# Reading an Interface Edit by Edit: A Minibinder Against FabG

## The starting design and how it sits

The target is FabG, the 3-oxoacyl-[acyl-carrier-protein] reductase, from Pseudomonadota; the enzyme catalyses a reduction step in bacterial fatty acid synthesis. The binder is a 79-residue minibinder. Every structure and every outcome described here is computed by a model; none has been measured.

Target sequence: MEVYFLKAVCASRLVTPIMLKQGGGAIINISTFDAFEPNAVFPTSGVMRAGLAAFSKLFADKYAAENVRMNNVLPGFIDSLPEKDEFRALIPMGRYGNSLTEIASVVAFLASDGGAYITGQNIRVDGGITRSV

Starting design: GIKTTTEMRTIKSKKGKPIPVAIIYIYDEDADPEDPDAKPIGTMIIAAFGVAAIPPNKLTPEAAEKLRDDIAEAMAELF

Backbone model:
Amino acid sequence: MEVYFLKAVCASRLVTPIMLKQGGGAIINISTFDAFEPNAVFPTSGVMRAGLAAFSKLFADKYAAENVRMNNVLPGFIDSLPEKDEFRALIPMGRYGNSLTEIASVVAFLASDGGAYITGQNIRVDGGITRSV
Amino acid sequence: GIKTTTEMRTIKSKKGKPIPVAIIYIYDEDADPEDPDAKPIGTMIIAAFGVAAIPPNKLTPEAAEKLRDDIAEAMAELF
């Protein structure tokens, strides 16, 4: 559980000096969808999601004036995973996501100038599978 | 547009644990990435988080679409 959070903290510390020297940059953390909505089988995923969201917002607030942005992308079930009919049935869009055109494209957009005003956000890219708002 | 090259490598945490990363070097489309004097316009590091070390106003959303293949490949290697 704590491993994902620590990796995000450690890696952000390594790249922040580079971004400050160059006048800005964007950090996009990739988190699993189950970290967004906890369940009884994997209860620690919700704690990880909450910790990453809090860290990301505090980080984004701290460095916003330096044009350093941080956002989290929370994918749902994507095509790199084995398909199971029971999971597909839970997805409002009725299908798994495409890692290239639907996840990586969002990451690339957030890194680009198109994402310049987006920071401190948790962006679900999940076909509607999560229930919270 | 842009051209890219990708390097897979391991960085060490403060406690010495290896962290695998993909580093995507981003070049202007007129550059030659094989030229040892070529300089990237930016880098992206993919790990448990993605990082773009691109100065502001250097990467349009249209040019960034060319990164999606590299990002998807990096994610497949790391996750």

The binder approaches with two elements. Its fourth strand pairs with a target strand: binder G50 and A52 make backbone hydrogen bonds with target I28 and A26, while binder F49 and V51 rest on target A11 and V15. Its helix then lies along a second target surface, where binder R68, I71, A72 and M75 meet the stretch from L100 to A108. Between them, a loop places binder L59 against target S112 and D113. Each mutant below is compared with the incumbent, the best design so far, which at first is this one.

## R to L at position 68

This edit, on the binder's helix, scores below the incumbent, which stays. R68 lies along target L100, A104 and S105. The model finds no reliable placement for L68. Leucine is shorter and uncharged, so it probably cannot cover the same mixed surface, part greasy and part polar.

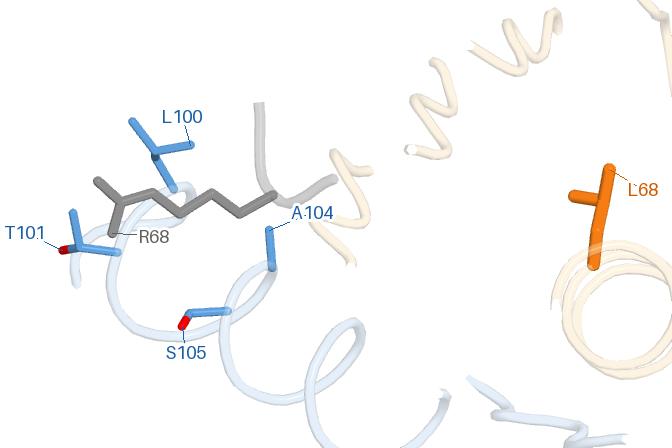
R to L at position 68, laid onto the earlier design's pose, near target L100, T101, A104 and S105; the old side chain is gray, the new one orange and the target's residues blue. In every panel, a dashed line is a polar contact in that particular model; the text counts only contacts that most of the models share.

## L to Q at position 59

The mutant's predicted binding is weaker, and the incumbent stays. L59, in the loop before the helix, sits against target S112, and its backbone hydrogen-bonds with D113. Q59 has no dependable modelled position. Glutamine is nearly as large but polar, which suggests that the greasy character of leucine matters here.

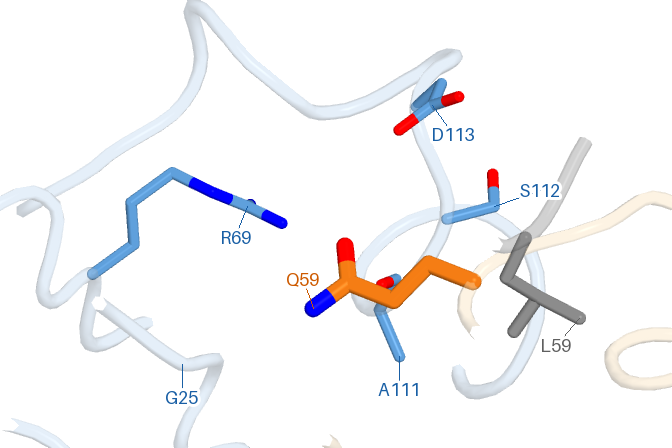
L to Q at position 59, with target G25, R69, A111, S112 and D113.

## L to A at position 59

Predicted affinity falls with this edit too, so L59 remains. The contacts at stake are the same: packing on target S112 and backbone bonding with D113. The model is again unsure where the new residue lies. Alanine is greasy but small; taken with the glutamine result, this hints that the loop needs both bulk and hydrophobicity.

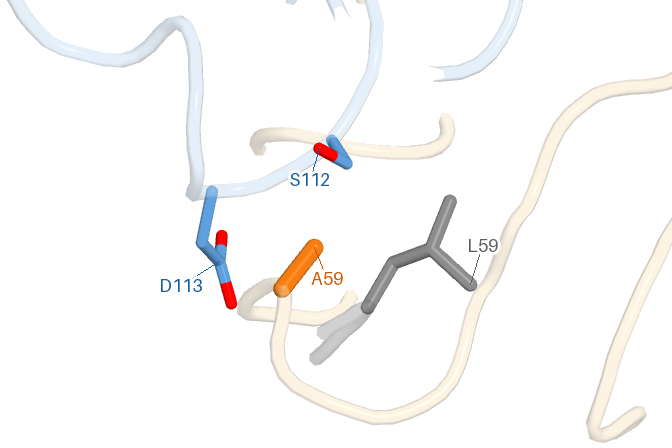
L to A at position 59, laid onto the earlier design's pose, with target S112 and D113.

## I to F at position 71

The modelled interface deteriorates, and the mutant is set aside. I71 is on the helix face turned to the target, nestled among A104, V107 and A108. F71 cannot be placed with confidence. Phenylalanine is just as hydrophobic but larger, so crowding is the likely objection.

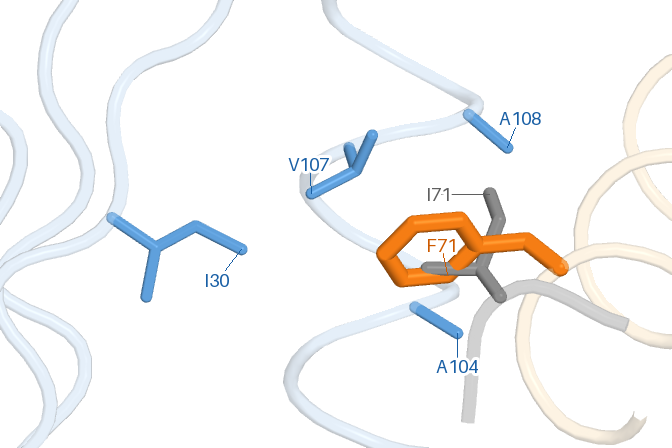
I to F at position 71, with target I30, A104, V107 and A108.

## I to M at position 54

This mutant scores above the incumbent and replaces it. Near the end of the fourth strand, I54 only grazes target Q22, G24 and G25. M54 packs against I18, M19 and Q22, and its backbone hydrogen-bonds to Q22. Elsewhere, binder F49 gains packing on target A8 and a backbone bond with I30. Methionine's longer, flexible, greasy side chain probably reaches a surface that isoleucine misses.

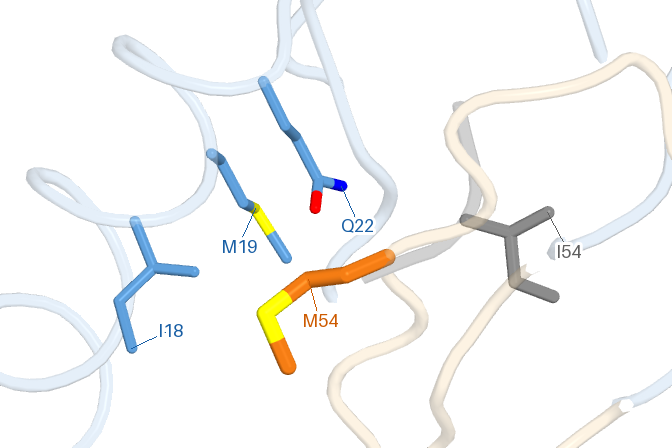
I to M at position 54, with target I18, M19 and Q22.

## A to E at position 53

Predicted binding is far weaker, and A53 is kept. This strand residue is joined to target A26 by a backbone hydrogen bond. No trustworthy position emerges for E53. A long, charged side chain is probably hard to fit where alanine sat so close to the target strand.

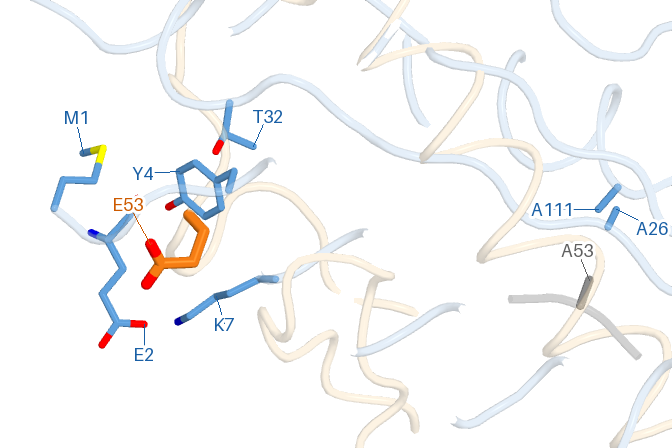
A to E at position 53, laid onto the earlier design's pose, with target M1, E2, Y4, K7, A26, T32 and A111.

## D to Q at position 69

The mutant scores far below the incumbent, so D69 stays. That is striking, because D69, on the helix, does little more than brush target L100. The model cannot settle Q69. Glutamine is similar in polarity but lacks the negative charge, which may be what counts, though the contacts do not show how.

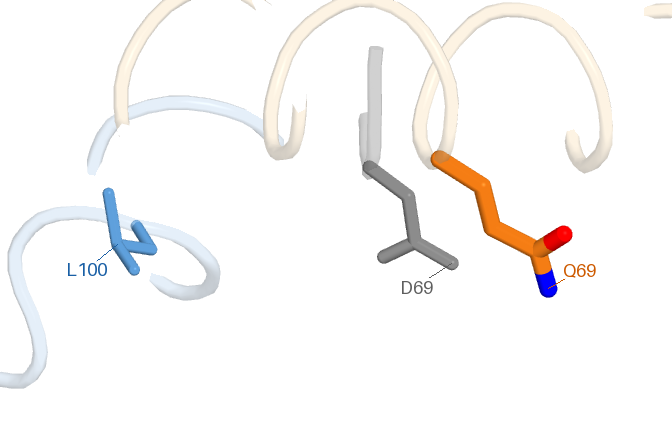
D to Q at position 69, with target L100.

## I to A at position 71

Predicted affinity falls, and the incumbent holds. I71 still fills the space beside target A104, V107 and A108, and A71 has no clear modelled position. Where phenylalanine is larger than isoleucine, alanine is much smaller, and it probably leaves the surface underfilled. Together, the two results suggest that size is tightly constrained here.

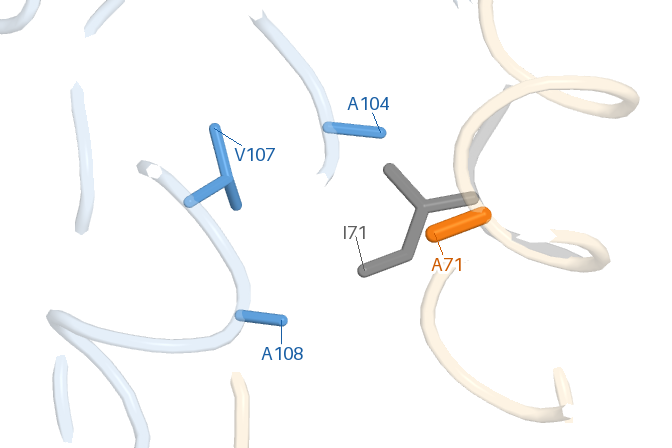
I to A at position 71, with target A104, V107 and A108.

## M to H at position 54

The modelled interface deteriorates badly, and M54 is retained. It had packed on target I18, M19 and Q22 and formed a backbone hydrogen bond to Q22. H54 is left without a credible placement. Histidine is polar and more rigid, so it is probably a poor substitute for methionine's flexible, greasy chain at this position.

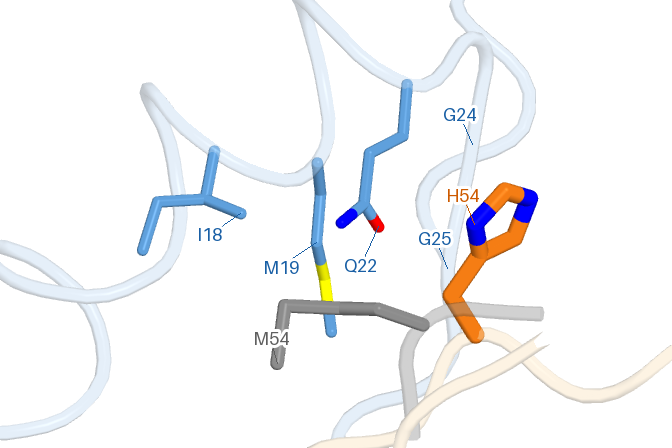
M to H at position 54, with target I18, M19, Q22, G24 and G25.

## V to E at position 51

This edit scores far below the incumbent, which is unchanged. V51, in the middle of the pairing strand, bonds through its backbone with target I28 and packs on I28 and V107. E51 has no reliable pose. Putting a negative charge against two hydrophobic target residues is the probable fault.

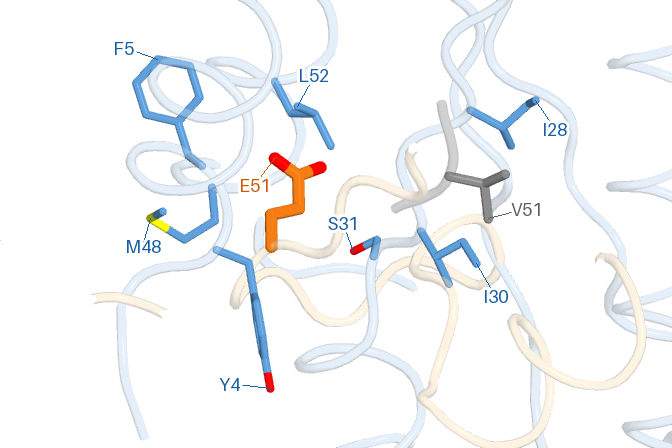
V to E at position 51, laid onto the earlier design's pose, with target Y4, F5, I28, I30, S31, M48 and L52.

## A to R at position 64

Predicted affinity is essentially level with the incumbent, which keeps its place. On the helix, A64 packs on target A108. R64 turns to S112 instead and forms a salt bridge with D113. In exchange, binder F49 loses its packing on A8, and L59 loses both its packing on S112 and its backbone-to-backbone bond with D113. The new charge pairing seems to be paid for by contacts lost nearby.

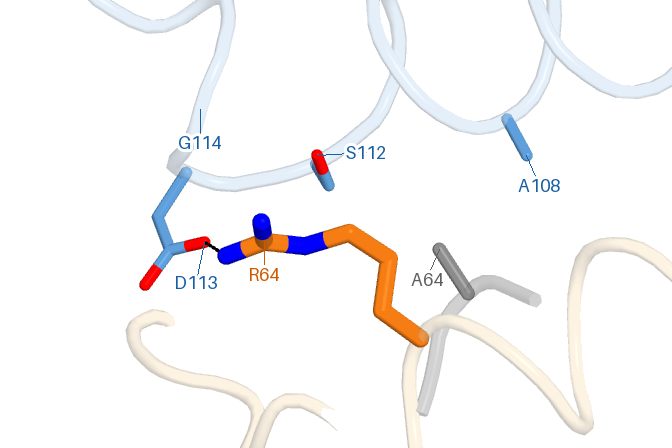
A to R at position 64, with target A108, S112, D113 and G114.

## D to Y at position 69 with I to V at position 71

The double mutant's predicted binding is weaker, and neither edit is kept. D69 barely meets target L100, while I71 packs on A104, V107 and A108; neither replacement is placed with confidence. The tyrosine removes a charge and the valine removes some bulk, and either change could be responsible. The pair cannot say which.

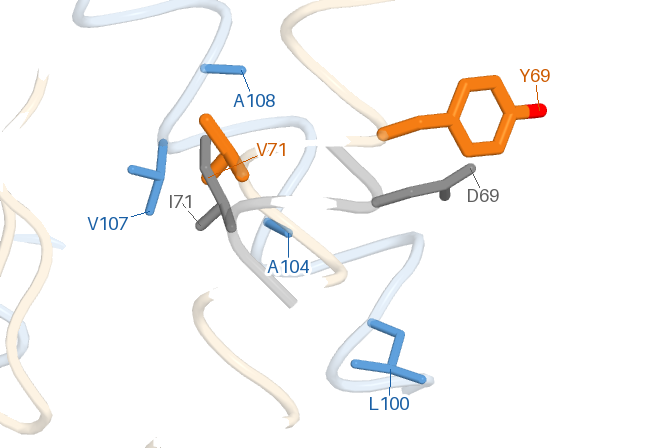
D to Y at position 69 and I to V at position 71, with target L100, A104, V107 and A108.

## I to T at position 45

The modelled interface improves, and this mutant becomes the incumbent. I45, on the third strand, hardly meets target V15, and T45 has no lasting contact with the target at all. Binder F49 even loses its packing on target A8. The contacts do not explain the gain.

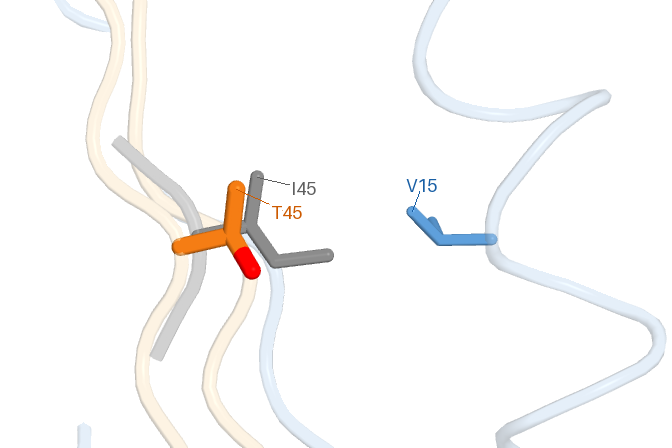
I to T at position 45, with target V15.

## A to M at position 53 with L to Q at position 59

Predicted affinity falls steeply, and both original residues stay. A53 carries a backbone bond with target A26; L59 packs on S112, and its backbone bonds to D113. The model commits to no position for M53 or Q59. The glutamine did poorly alone, so the methionine's share is unclear, though its bulk may be unwelcome where alanine fits.

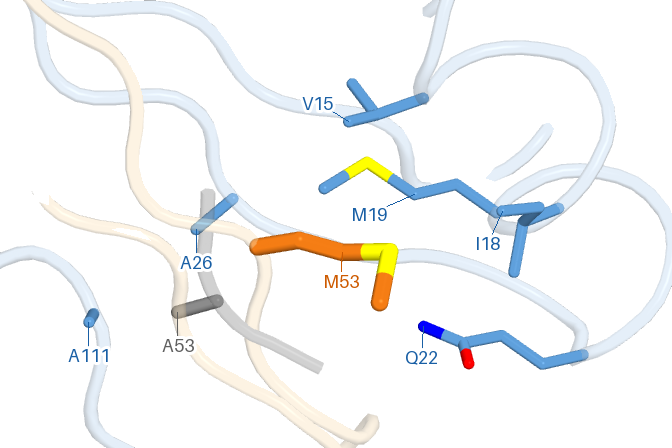
A to M at position 53, from the double mutant with L to Q at position 59, with target V15, I18, M19, Q22, A26 and A111.

## D to L at position 69

This mutant scores far below the incumbent. Neither D69 nor L69 keeps a steady contact with the target, but the neighbours change. Binder R68 gains a hydrogen bond to target S105 and packing on A108 while losing A104, and L59 loses its packing on S112 and its backbone bond to D113. Like the earlier replacements at this position, leucine lacks aspartate's negative charge, which remains the simplest candidate reason.

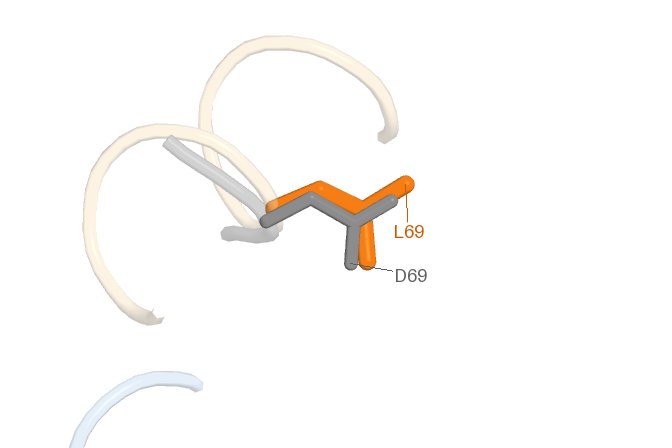
D to L at position 69, where no target residue is close enough to be drawn.

## F to N at position 49 with P to H at position 55

Predicted binding is stronger, and the double mutant becomes the incumbent. F49 packs on target K7 and A11 and bonds through its backbone with I30; N49 keeps only the packing on K7. P55 scarcely meets A111, whereas H55 packs on I18, M19 and Q22 and hydrogen-bonds to Q22.

The whole pose shifts as well. Binder G50 now pairs with target I30 and A52 with I28, while V51 moves onto A11, giving up I28 and V107. Histidine's ability to bond with a polar glutamine may contribute, but the two edits came together and cannot be credited separately.

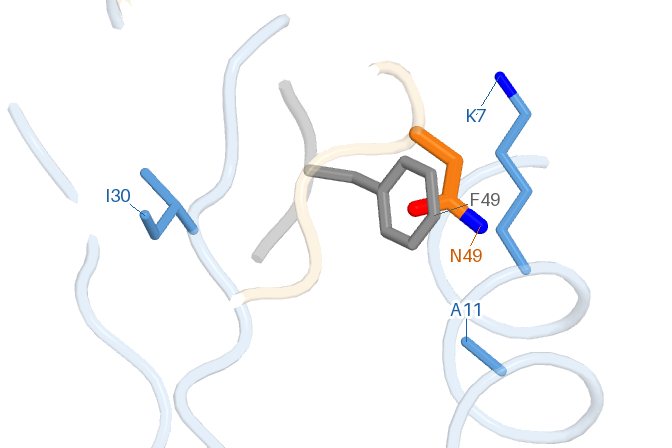
F to N at position 49, from the double mutant with P to H at position 55, with target K7, A11 and I30.

## A to D at position 47

The mutant scores above the incumbent and takes over. A47, on the third strand, has no steady contact with the target; D47 just touches A11. Binder A64 loses its packing on target A108. So slight a contact hardly accounts for the gain. The new negative charge may suit a target surface that includes the basic residues K7 and R13, although no salt bridge is modelled.

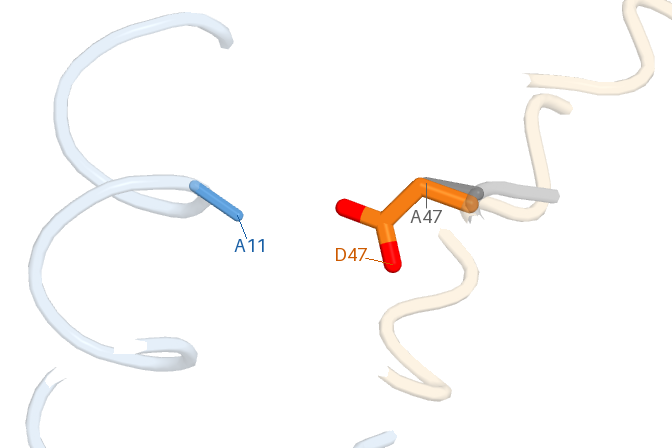
A to D at position 47, with target A11.

## D to S at position 47

Predicted affinity falls, and D47 stays. S47 loses even the light touch on target A11. At the far end of the binder, M75 and F79 gain packing on target F33, while F79 gives up T32. Serine is small and polar but uncharged, so the result fits the idea that aspartate's charge is useful here.

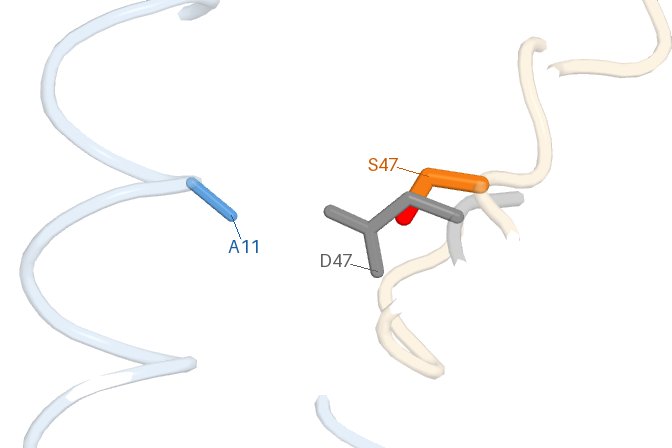
D to S at position 47, with target A11.

## The final design

The overall best is the mutant carrying T45, D47, N49, M54 and H55, and it scores far above the starting design.

Final design: GIKTTTEMRTIKSKKGKPIPVAIIYIYDEDADPEDPDAKPIGTMTIDANGVAAMHPNKLTPEAAEKLRDDIAEAMAELF

Its modelled interface is confident. Binder G50, A52 and M54 pair through their backbones with target I30, I28 and A26. H55 holds I18, M19 and Q22, N57 hydrogen-bonds to the backbone of G25, and E65 hydrogen-bonds to S105. R68, I71, A72 and M75 line the helix contact.

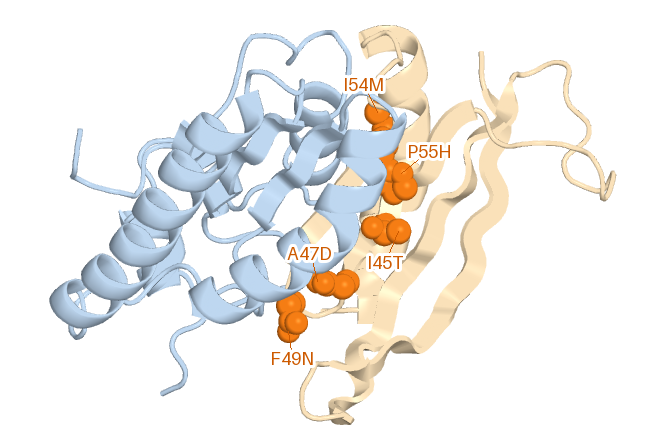
The whole final complex, with the target pale blue, the binder pale orange and the side chains that differ from the start shown as orange spheres.

## What this target wants from a binder

The predictions favor a strand that pairs cleanly with target residues 26 to 30, backed by a helix lying over L100 to A108. In the strand, position 51 wants a modest hydrophobic residue and does badly with an acid. Position 53 appears to want something small: glutamate fails there alone, and methionine fails only in company with another edit. Position 54 favors long, flexible methionine over isoleucine and, far more strongly, over histidine. Yet histidine at 55 belongs to a winning pair, so the same side chain can suit one position and not its neighbour.

In the loop, position 59 calls for leucine, both greasy and bulky. On the helix, position 71 favors isoleucine over larger phenylalanine and smaller alanine, and position 68 favors arginine over leucine. Position 64 tolerates either alanine or arginine.

Residues with little contact still deserve care. Aspartate is favored at 69 over every replacement tried, though tyrosine was tested only alongside a second edit, and at 47 it is favored over alanine and serine. Negative charge is the likely common thread, but it remains an inference. The benefit of threonine at 45 is unexplained.

What to avoid, then, is charge buried against the hydrophobic strand, bulk where the backbones run close, and the removal of an acid merely because it seems idle.